Tuning a minibinder against an ArsR family regulator

The starting design is an 83-residue, three-helix minibinder against a bacterial ArsR family transcriptional regulator. Its first helix lies along the target's C-terminal helix, and its second adds a little packing nearby. The long third helix runs from that region across to the target's N-terminal helices.

Target sequence: MLDSTLYALSDSTRRSILMSLAEKERTVNEIAEPYDMSLAAVSKHLKVLEKANLITKKKKGRTITCSMNVSPLDEVESLIKEYKRFWDTRLTELQQFIEQSKKE

Starting binder: SNELIDLLLRYLERAREGPPDGFDDAIDALEKMKEEIEEEDDDDDDEENEELLRIIEEAIEALKLISNAAKTINKLKKKLKSQ

Computed backbone of the complex, before any changes:
């Protein structure tokens, strides 16, 4: 869950896509319009976002529209706080390593 | 050297005290630690320095990942409220 969400948010294009979907629903063509990339490449980004449950695809007539899922945002924020606690442990390990380097 | 070790411990203390909204400060402190180690072109401690650099680089990468996610979530929540 957290790993897929962090992976989804690691790419600047996917972050930009989410920001645009926060404004309103958009078709795949509307999402792709500002980028210099193929529709296939955009679809791959959308798949990553969908797998992370950050967007939902819906068929409206003959088109597919995407919308952002708002419900996981608080959960992701909580997981980020837990990951910071993991980070604090890593920094303690680094401190111990540095202090051992002082011994001979 | 002891001078380098003392400097690195000071940067590390700065990184550990980073505020909830300040992942950038922690990242900056770790980047400076990396630079100091790389500038210390010394003798027989190269294996310890390589391991230390590896640990620091992992920490920087992890904090950048978290920072980007946190900033994005904050921006999305603000944008959804302001509509």
């Amino acid at each position: 869950m957290l790993d897929s969400t962090l992976y989804a948010l690691s790419d600047s294009t996917r972050r930009s896509i989410l920001m645009s979907l926060a404004e309103k629903e958009r078709t795949v063509n509307e999402i792709a319009e500002p980028y210099d990339m193929s529709l296939a490449a955009v679809s791959k980004h959308l798949k990553v976002l969908e797998k992370a449950n950050l967007i939902t695809k819906k068929k409206k007539g003959r088109t597919i529209t995407c919308s952002m899922n708002v419900s996981p945002l608080d959960e992701v924020e909580s997981l980020i706080k837990e990951y910071k606690r993991f980070w604090d442990t890593r920094l303690t390990e680094l401190q111990q390593f540095i202090e051992q380097s002082k011994k001979e | 050297s002891n001078e380098l070790i003392d400097l690195l411990l000071r940067y590390l203390e700065r990184a550990r005290e980073g505020p909830p909204d300040g992942f950038d400060d922690a990242i900056d402190a770790l980047e400076k630690m990396k630079e100091e180690i790389e500038e210390e072109d010394d003798d027989d401690d190269d294996e310890e320095n390589e391991e230390l650099l590896r640990i620091i680089e992992e920490a920087i990468e992890a904090l950048k990942l978290i920072s980007n996610a946190a900033k994005t979530i904050n921006k999305l929540k603000k944008k959804l409220k302001s509509q």

Nothing here is measured: the structures are computed, and each change in binding reflects how a model rates that variant's interface. Every mutant is made from and compared with the reference, meaning the best binder so far.

The first mutant combines p.Ile55Tyr and p.Lys75Arg in helix 3, where Ile55 rests on target Phe97 and Lys75 on target Met19. Predicted binding is essentially unchanged. Tyr55 trades Phe97 for target Leu94 and a hydrogen bond to the Arg90 backbone, perhaps an even exchange, while Arg75 stays on Met19. Neither mutation is kept.

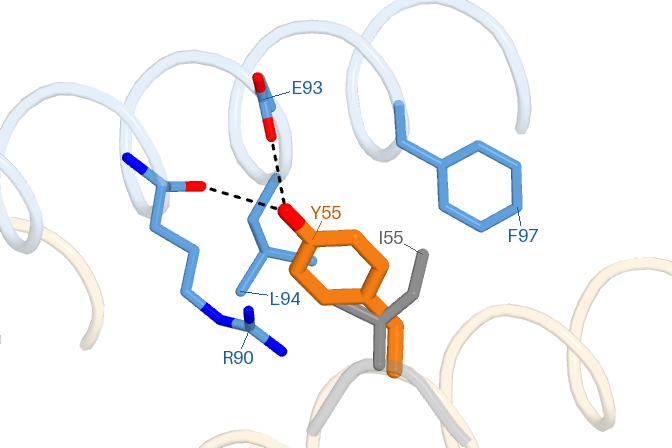
The p.Ile55Tyr site with target Arg90, Glu93, Leu94 and Phe97, showing the old side chain in gray, the new in orange and target residues in blue. Here and below, any dashes link polar atoms that lie close in one sampled model; the discussion ignores those that don't recur across predictions.

Next come p.Leu12Phe and p.Leu76Phe. Leu12 in helix 1 meets target Leu91, Leu94 and Gln95, while Leu76 in helix 3 nestles among target Leu18, Met19, Met68 and Leu73. Predicted affinity decreases sharply, and the binder can no longer be placed reliably. At least one site probably lacks room for a ring.

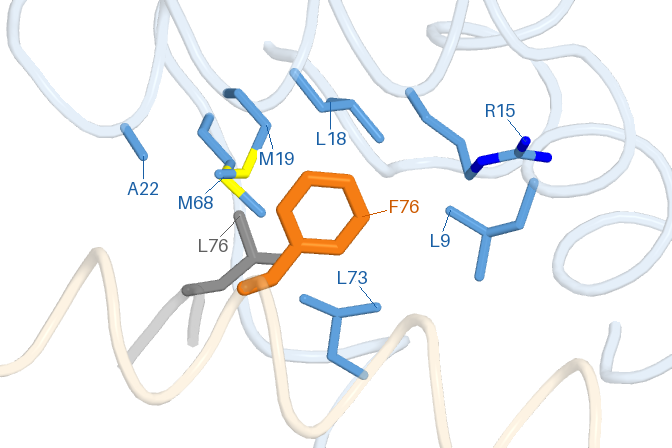
The p.Leu76Phe site among target Leu18, Met19, Met68 and Leu73.

With p.Leu9Tyr and p.Leu80Phe, both ends of the interface change. Leu9 touches target Ile98 and Glu99, and Leu80 covers target Ala22, Met68 and Val70. The calculation disfavors the pair. Tyr9 shifts to target Gln95, Phe80 loses Ala22, and the salt bridge from binder Asp6 to target Lys102 disappears. Binder Leu12 also leaves target Leu94, suggesting that helix 1 sits less snugly.

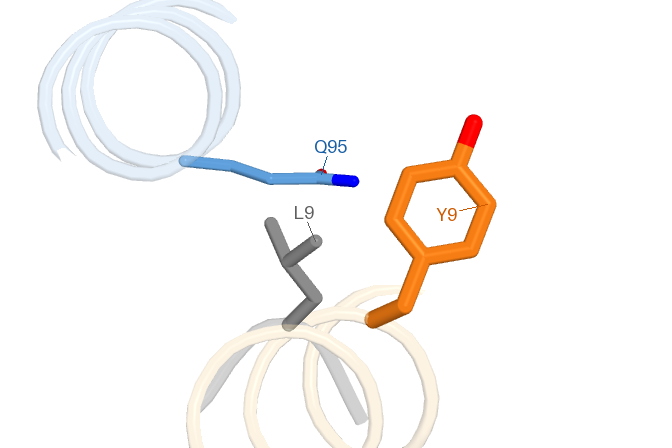
The p.Leu9Tyr site by target Gln95, with the old binder laid onto the new pose.

Another mutant carries p.Ala15Val and p.Leu52Ile. Ala15 in helix 1 only grazes target Leu91, whereas Leu52 in helix 3 lies against target Leu94, Phe97 and Ile98. Predicted binding stays about level. Val15 remains peripheral and Ile52 loses Ile98, while gains and losses elsewhere seem to cancel.

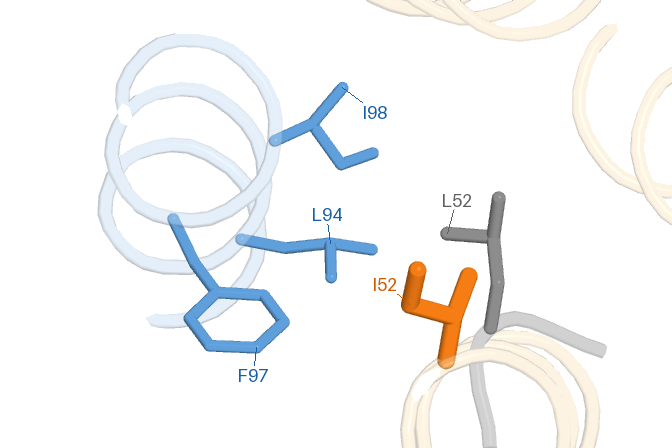
The p.Leu52Ile site with target Leu94, Phe97 and Ile98.

The same leucine changes in p.Leu52Tyr, joined by p.Glu48Leu at a residue that just brushes target Phe97 and Ser101. The calculation has no real preference. Tyr52 keeps all three hydrophobic partners and hydrogen-bonds to Ser101, and Leu48 settles on Phe97. These added contacts bring no evident benefit.

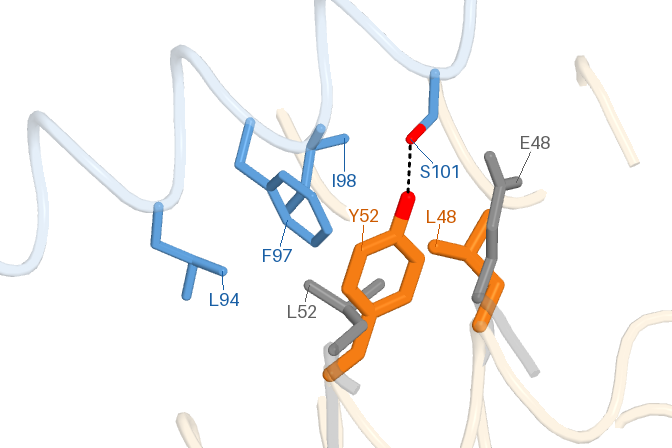
The p.Leu52Tyr and p.Glu48Leu sites with target Leu94, Phe97, Ile98 and Ser101.

Now p.Ala62Ser accompanies p.Leu80Phe. Ala62, midway along helix 3, scarcely reaches target Tyr83, and Leu80 covers target Ala22, Met68 and Val70. Predicted affinity holds steady. Ser62 finds no lasting partner, and Phe80 retains all of leucine's. Since phenylalanine is tolerated here, p.Leu9Tyr is the likelier cause of the earlier loss.

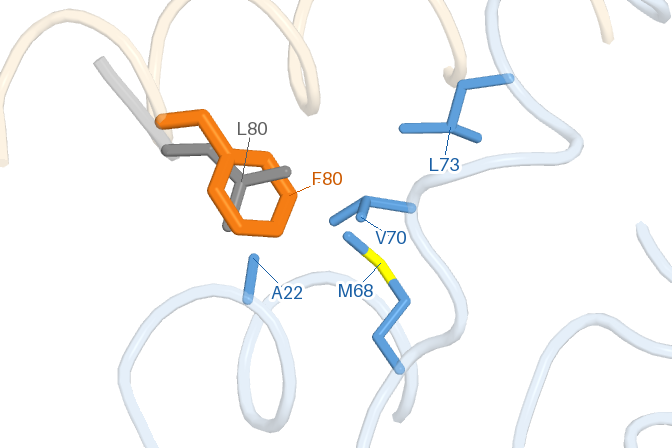
The p.Leu80Phe site with target Ala22, Met68, Val70 and Leu73.

Three leucines change in p.Leu9Glu, p.Leu65His and p.Leu80Arg. Leu9 touches target Ile98 and Glu99, Leu65 touches target Leu6, and Leu80 covers the patch around target Met68. By the model, this mutant is less likely to bind, and its placement is uncertain. Polar groups plausibly suit these greasy contacts poorly, and Glu9 may repel Glu99.

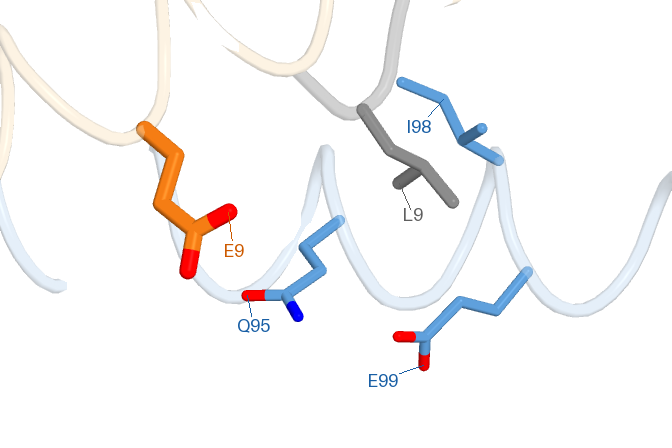
The p.Leu9Glu site by target Gln95, Ile98 and Glu99, with the mutant laid onto the earlier design's pose.

Still on the starting design, p.Leu52Ile is paired with p.Ala62His. Leu52 contacts target Leu94, Phe97 and Ile98, and Ala62 skims target Tyr83. Predicted binding is improved, and this becomes the reference. Ile52 keeps all three partners, while His62 has no consistent contact, so the contacts do not explain the gain. The earlier neutral mutant containing Ile52 hints at a role for histidine without isolating it.

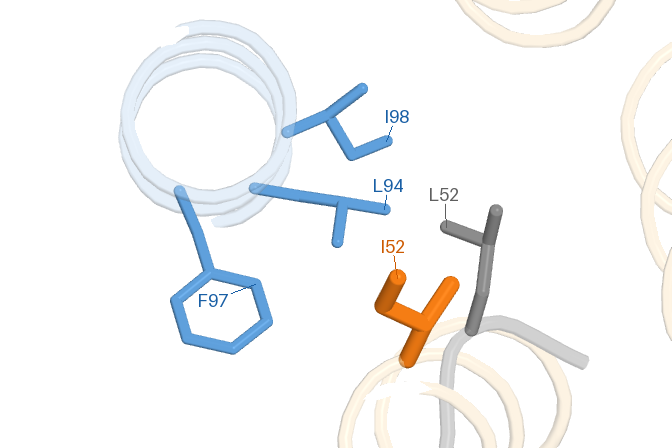
The p.Leu52Ile site against target Leu94, Phe97 and Ile98.

The next pair is p.Asn2Asp and p.Glu48Val. Asn2 lies at the fringe of target Lys102, and Glu48 now touches target Phe97 and hydrogen-bonds to Ser101. The model finds the mutant about as likely to bind, so the reference stands. Asp2 remains marginal, and Val48 keeps Phe97 without the hydrogen bond, which may therefore be dispensable.

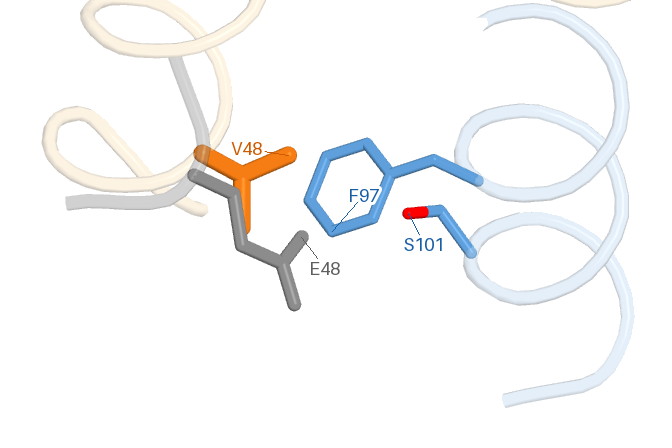
The p.Glu48Val site with target Phe97 and Ser101.

A triple mutant brings p.Ile5Val, p.Ile52Trp and p.Leu80Tyr. Ile5 leans on target Ser101 and Lys102, Ile52 on target Leu94, Phe97 and Ile98, and Leu80 on target Ala22, Met68 and Val70. Predicted affinity decreases. Val5 swaps Ser101 for Ile98, Trp52 swaps Leu94 for Ser101, and Tyr80 loses Ala22. The large rings may fit poorly, though the shorter valine could also contribute.

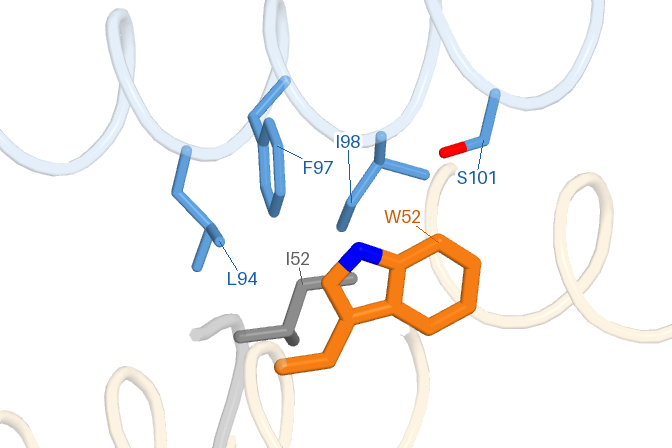
The p.Ile52Trp site with target Leu94, Phe97, Ile98 and Ser101.

Then p.Ile5Val returns with p.Ala15Asn. Ile5 sits against target Ser101 and Lys102, while Ala15 has no stable partner. This combination is disfavored by the calculation. Val5 moves to target Gln95, Ile98 and Glu99, and Asn15 makes a backbone hydrogen bond with target Lys84. Helix 1 appears to slide along the target, costing binder Asp6 its salt bridge and binder Leu9 its usual packing.

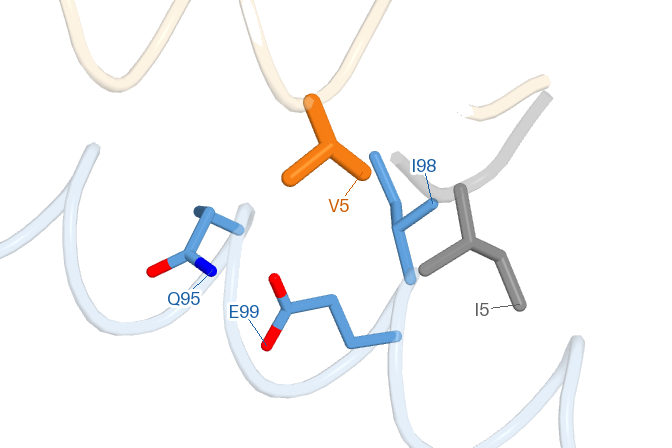
The p.Ile5Val site by target Gln95, Ile98 and Glu99, with the old binder laid onto the new pose.

Also in helix 1, p.Asn2Asp and p.Ile5Lys replace the asparagine grazing target Lys102 and the isoleucine on target Ser101 and Lys102. Predicted affinity increases, and both mutations are carried forward. Lys5 lies along target Ile98 and Lys102 and hydrogen-bonds to the side chain and backbone of Ser101, while binder Leu8 gains Ile98. Asp2 still hardly engages, so lysine, with its greasy stem and polar tip, seems the likelier contributor, although it is not tested alone.

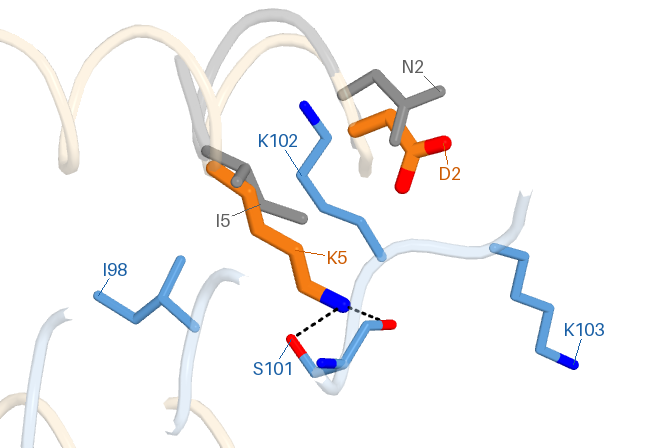
The p.Ile5Lys and p.Asn2Asp sites with target Ile98, Ser101, Lys102 and Lys103.

On this reference come p.Asp6Val, p.Leu12Met and p.Lys79Gly. Asp6 forms the salt bridge to target Lys102, Leu12 meets target Leu91, Leu94 and Gln95, and Lys79 touches target Ala22 and Glu23. Predicted binding is greatly reduced, and no dependable arrangement emerges. Removing a charge pair, reshaping a packed side chain and putting flexible glycine in a helix could each contribute.

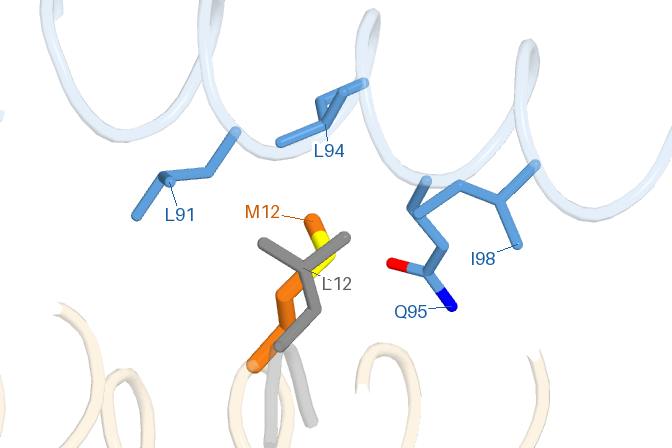
The p.Leu12Met site with target Leu91, Leu94, Gln95 and Ile98.

Another triple consists of p.Arg16Ile, p.Leu65Ile and p.Ile66Leu. Arg16 in helix 1 contacts target Leu91 and Thr92 and hydrogen-bonds to Thr92 and Gln95. In helix 3, Leu65 now only brushes target Ser10, and Ile66 rests on target Ile80 and Tyr83. The calculation favors this mutant, making it the reference. Ile16 keeps the packing without the hydrogen bonds, Ile65 engages target Leu2 and Ser10, and Leu66 adds target Leu6. Broader hydrophobic coverage is a plausible reason, but no single mutation can take the credit.

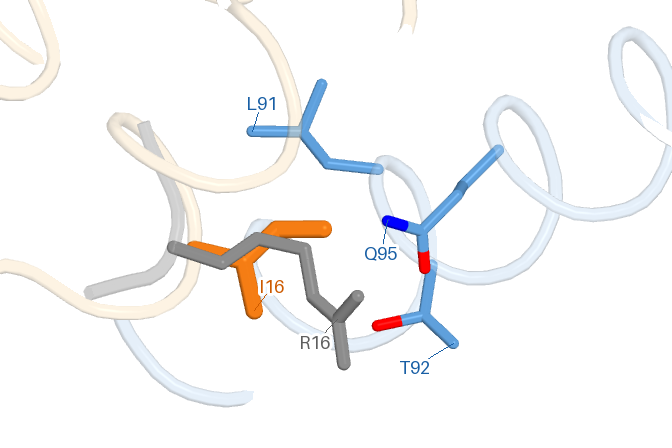
The p.Arg16Ile site with target Leu91, Thr92 and Gln95.

Farther along helix 3 are p.Asn68Trp and p.Lys79Asn. Asn68 touches target Arg15, while Lys79 spans target Met19, Ala22 and Glu23, forming a salt bridge with the last. Predicted binding is reduced. Trp68 adds target Leu9 and Ser10, but Asn79 retains only Met19, and binder Ile65 loses target Leu2. Lysine's reach and charge may be missed, or the tryptophan may disturb its neighbors.

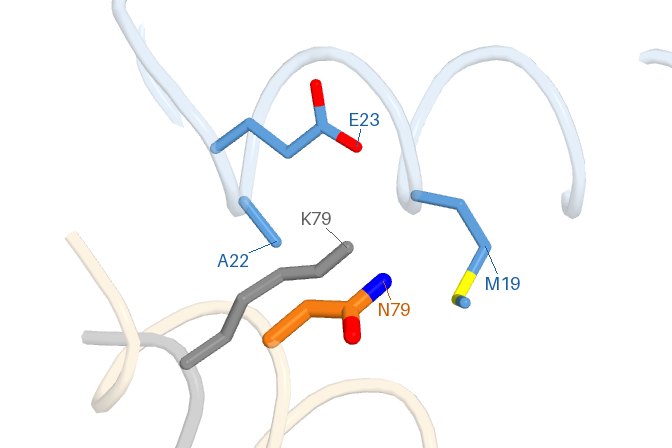
The p.Lys79Asn site with target Met19, Ala22 and Glu23.

The mutations p.Ile16Val and p.Leu66Pro alter the isoleucine on target Leu91 and Thr92 and the leucine on target Leu6, Ile80 and Tyr83. The model rates this mutant far less likely to bind. Val16 touches target Asp88 and Leu91, and Pro66 keeps only Tyr83. Proline cannot donate a helical backbone hydrogen bond, so it is the stronger suspect, especially as nearby binder Ala70 also loses Ile80.

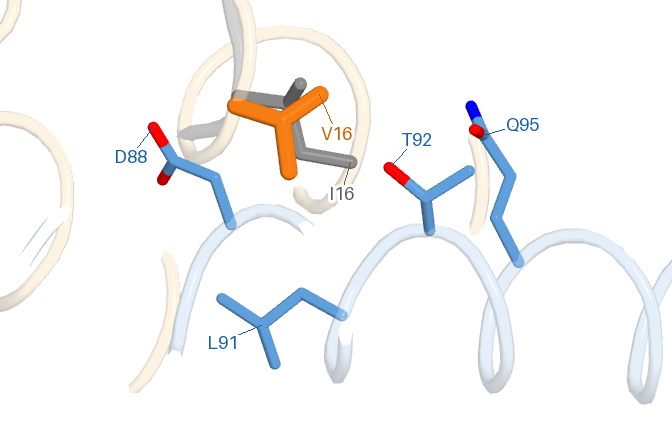
The p.Ile16Val site with target Asp88, Leu91, Thr92 and Gln95.

In p.Asp6Ala with p.Leu66Phe, the aspartate paired with target Lys102 changes alongside that same leucine on target Leu6, Ile80 and Tyr83. Predicted affinity falls. Ala6 makes no lasting contact, and binder Asp2 and Lys5 each lose a hydrogen bond. Phe66 exchanges Ile80 for target Trp87. Either a looser helix 1 or an ill-fitting ring could be responsible.

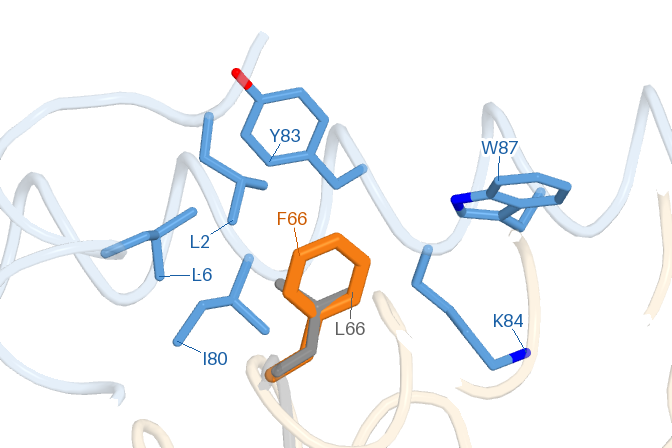
The p.Leu66Phe site with target Leu6, Ile80, Tyr83 and Trp87.

The best design overall carries p.Asn2Asp, p.Ile5Lys, p.Arg16Ile, p.Leu52Ile, p.Ala62His, p.Leu65Ile and p.Ile66Leu. Its predicted binding is greatly improved over the start, and its interface is modelled with confidence. In this complex, binder His62 both touches and hydrogen-bonds to target Trp87.

Final binder: SDELKDLLLRYLERAIEGPPDGFDDAIDALEKMKEEIEEEDDDDDDEENEEILRIIEEAIEHLKILSNAAKTINKLKKKLKSQ

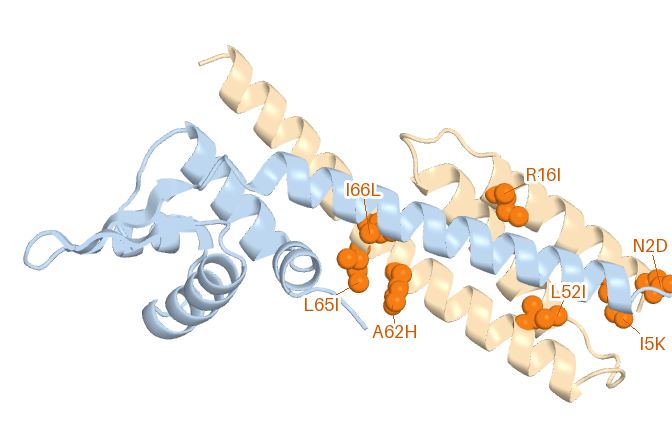
The whole final complex, with the target pale blue, the binder pale orange and side chains that differ from the start as orange spheres.

For this target, the predictions favor a long stripe of medium-sized aliphatic side chains with polar contacts at both ends. Binder Leu9, Leu12, Ile16 and Ile52 cover the target helix around Leu91, Leu94 and Ile98. In the middle, binder His62 meets target Trp87, and Ile65 and Leu66 cover target Leu2, Leu6, Ile80 and Tyr83. Binder Leu76 and Leu80 fill the patch around target Met19, Met68 and Val70.

At one end, the favored design uses Lys5 to hydrogen-bond to target Ser101 and Asp6 to pair with target Lys102. At the other, binder Lys77 pairs with target Asp74 and Glu77, and binder Lys79 with target Glu23.

Because the mutations come in groups, the cautions are inferences. The predictions favor keeping those charge pairs, keeping charges off the packed leucine positions, and avoiding proline or glycine in helix 3. Mutants with valine at binder position 5, or rings at 9, 12, 66 or 76, are all disfavored. Binder Tyr52, Tyr55 and Phe80 appear tolerated, but their extra bulk brings no predicted gain.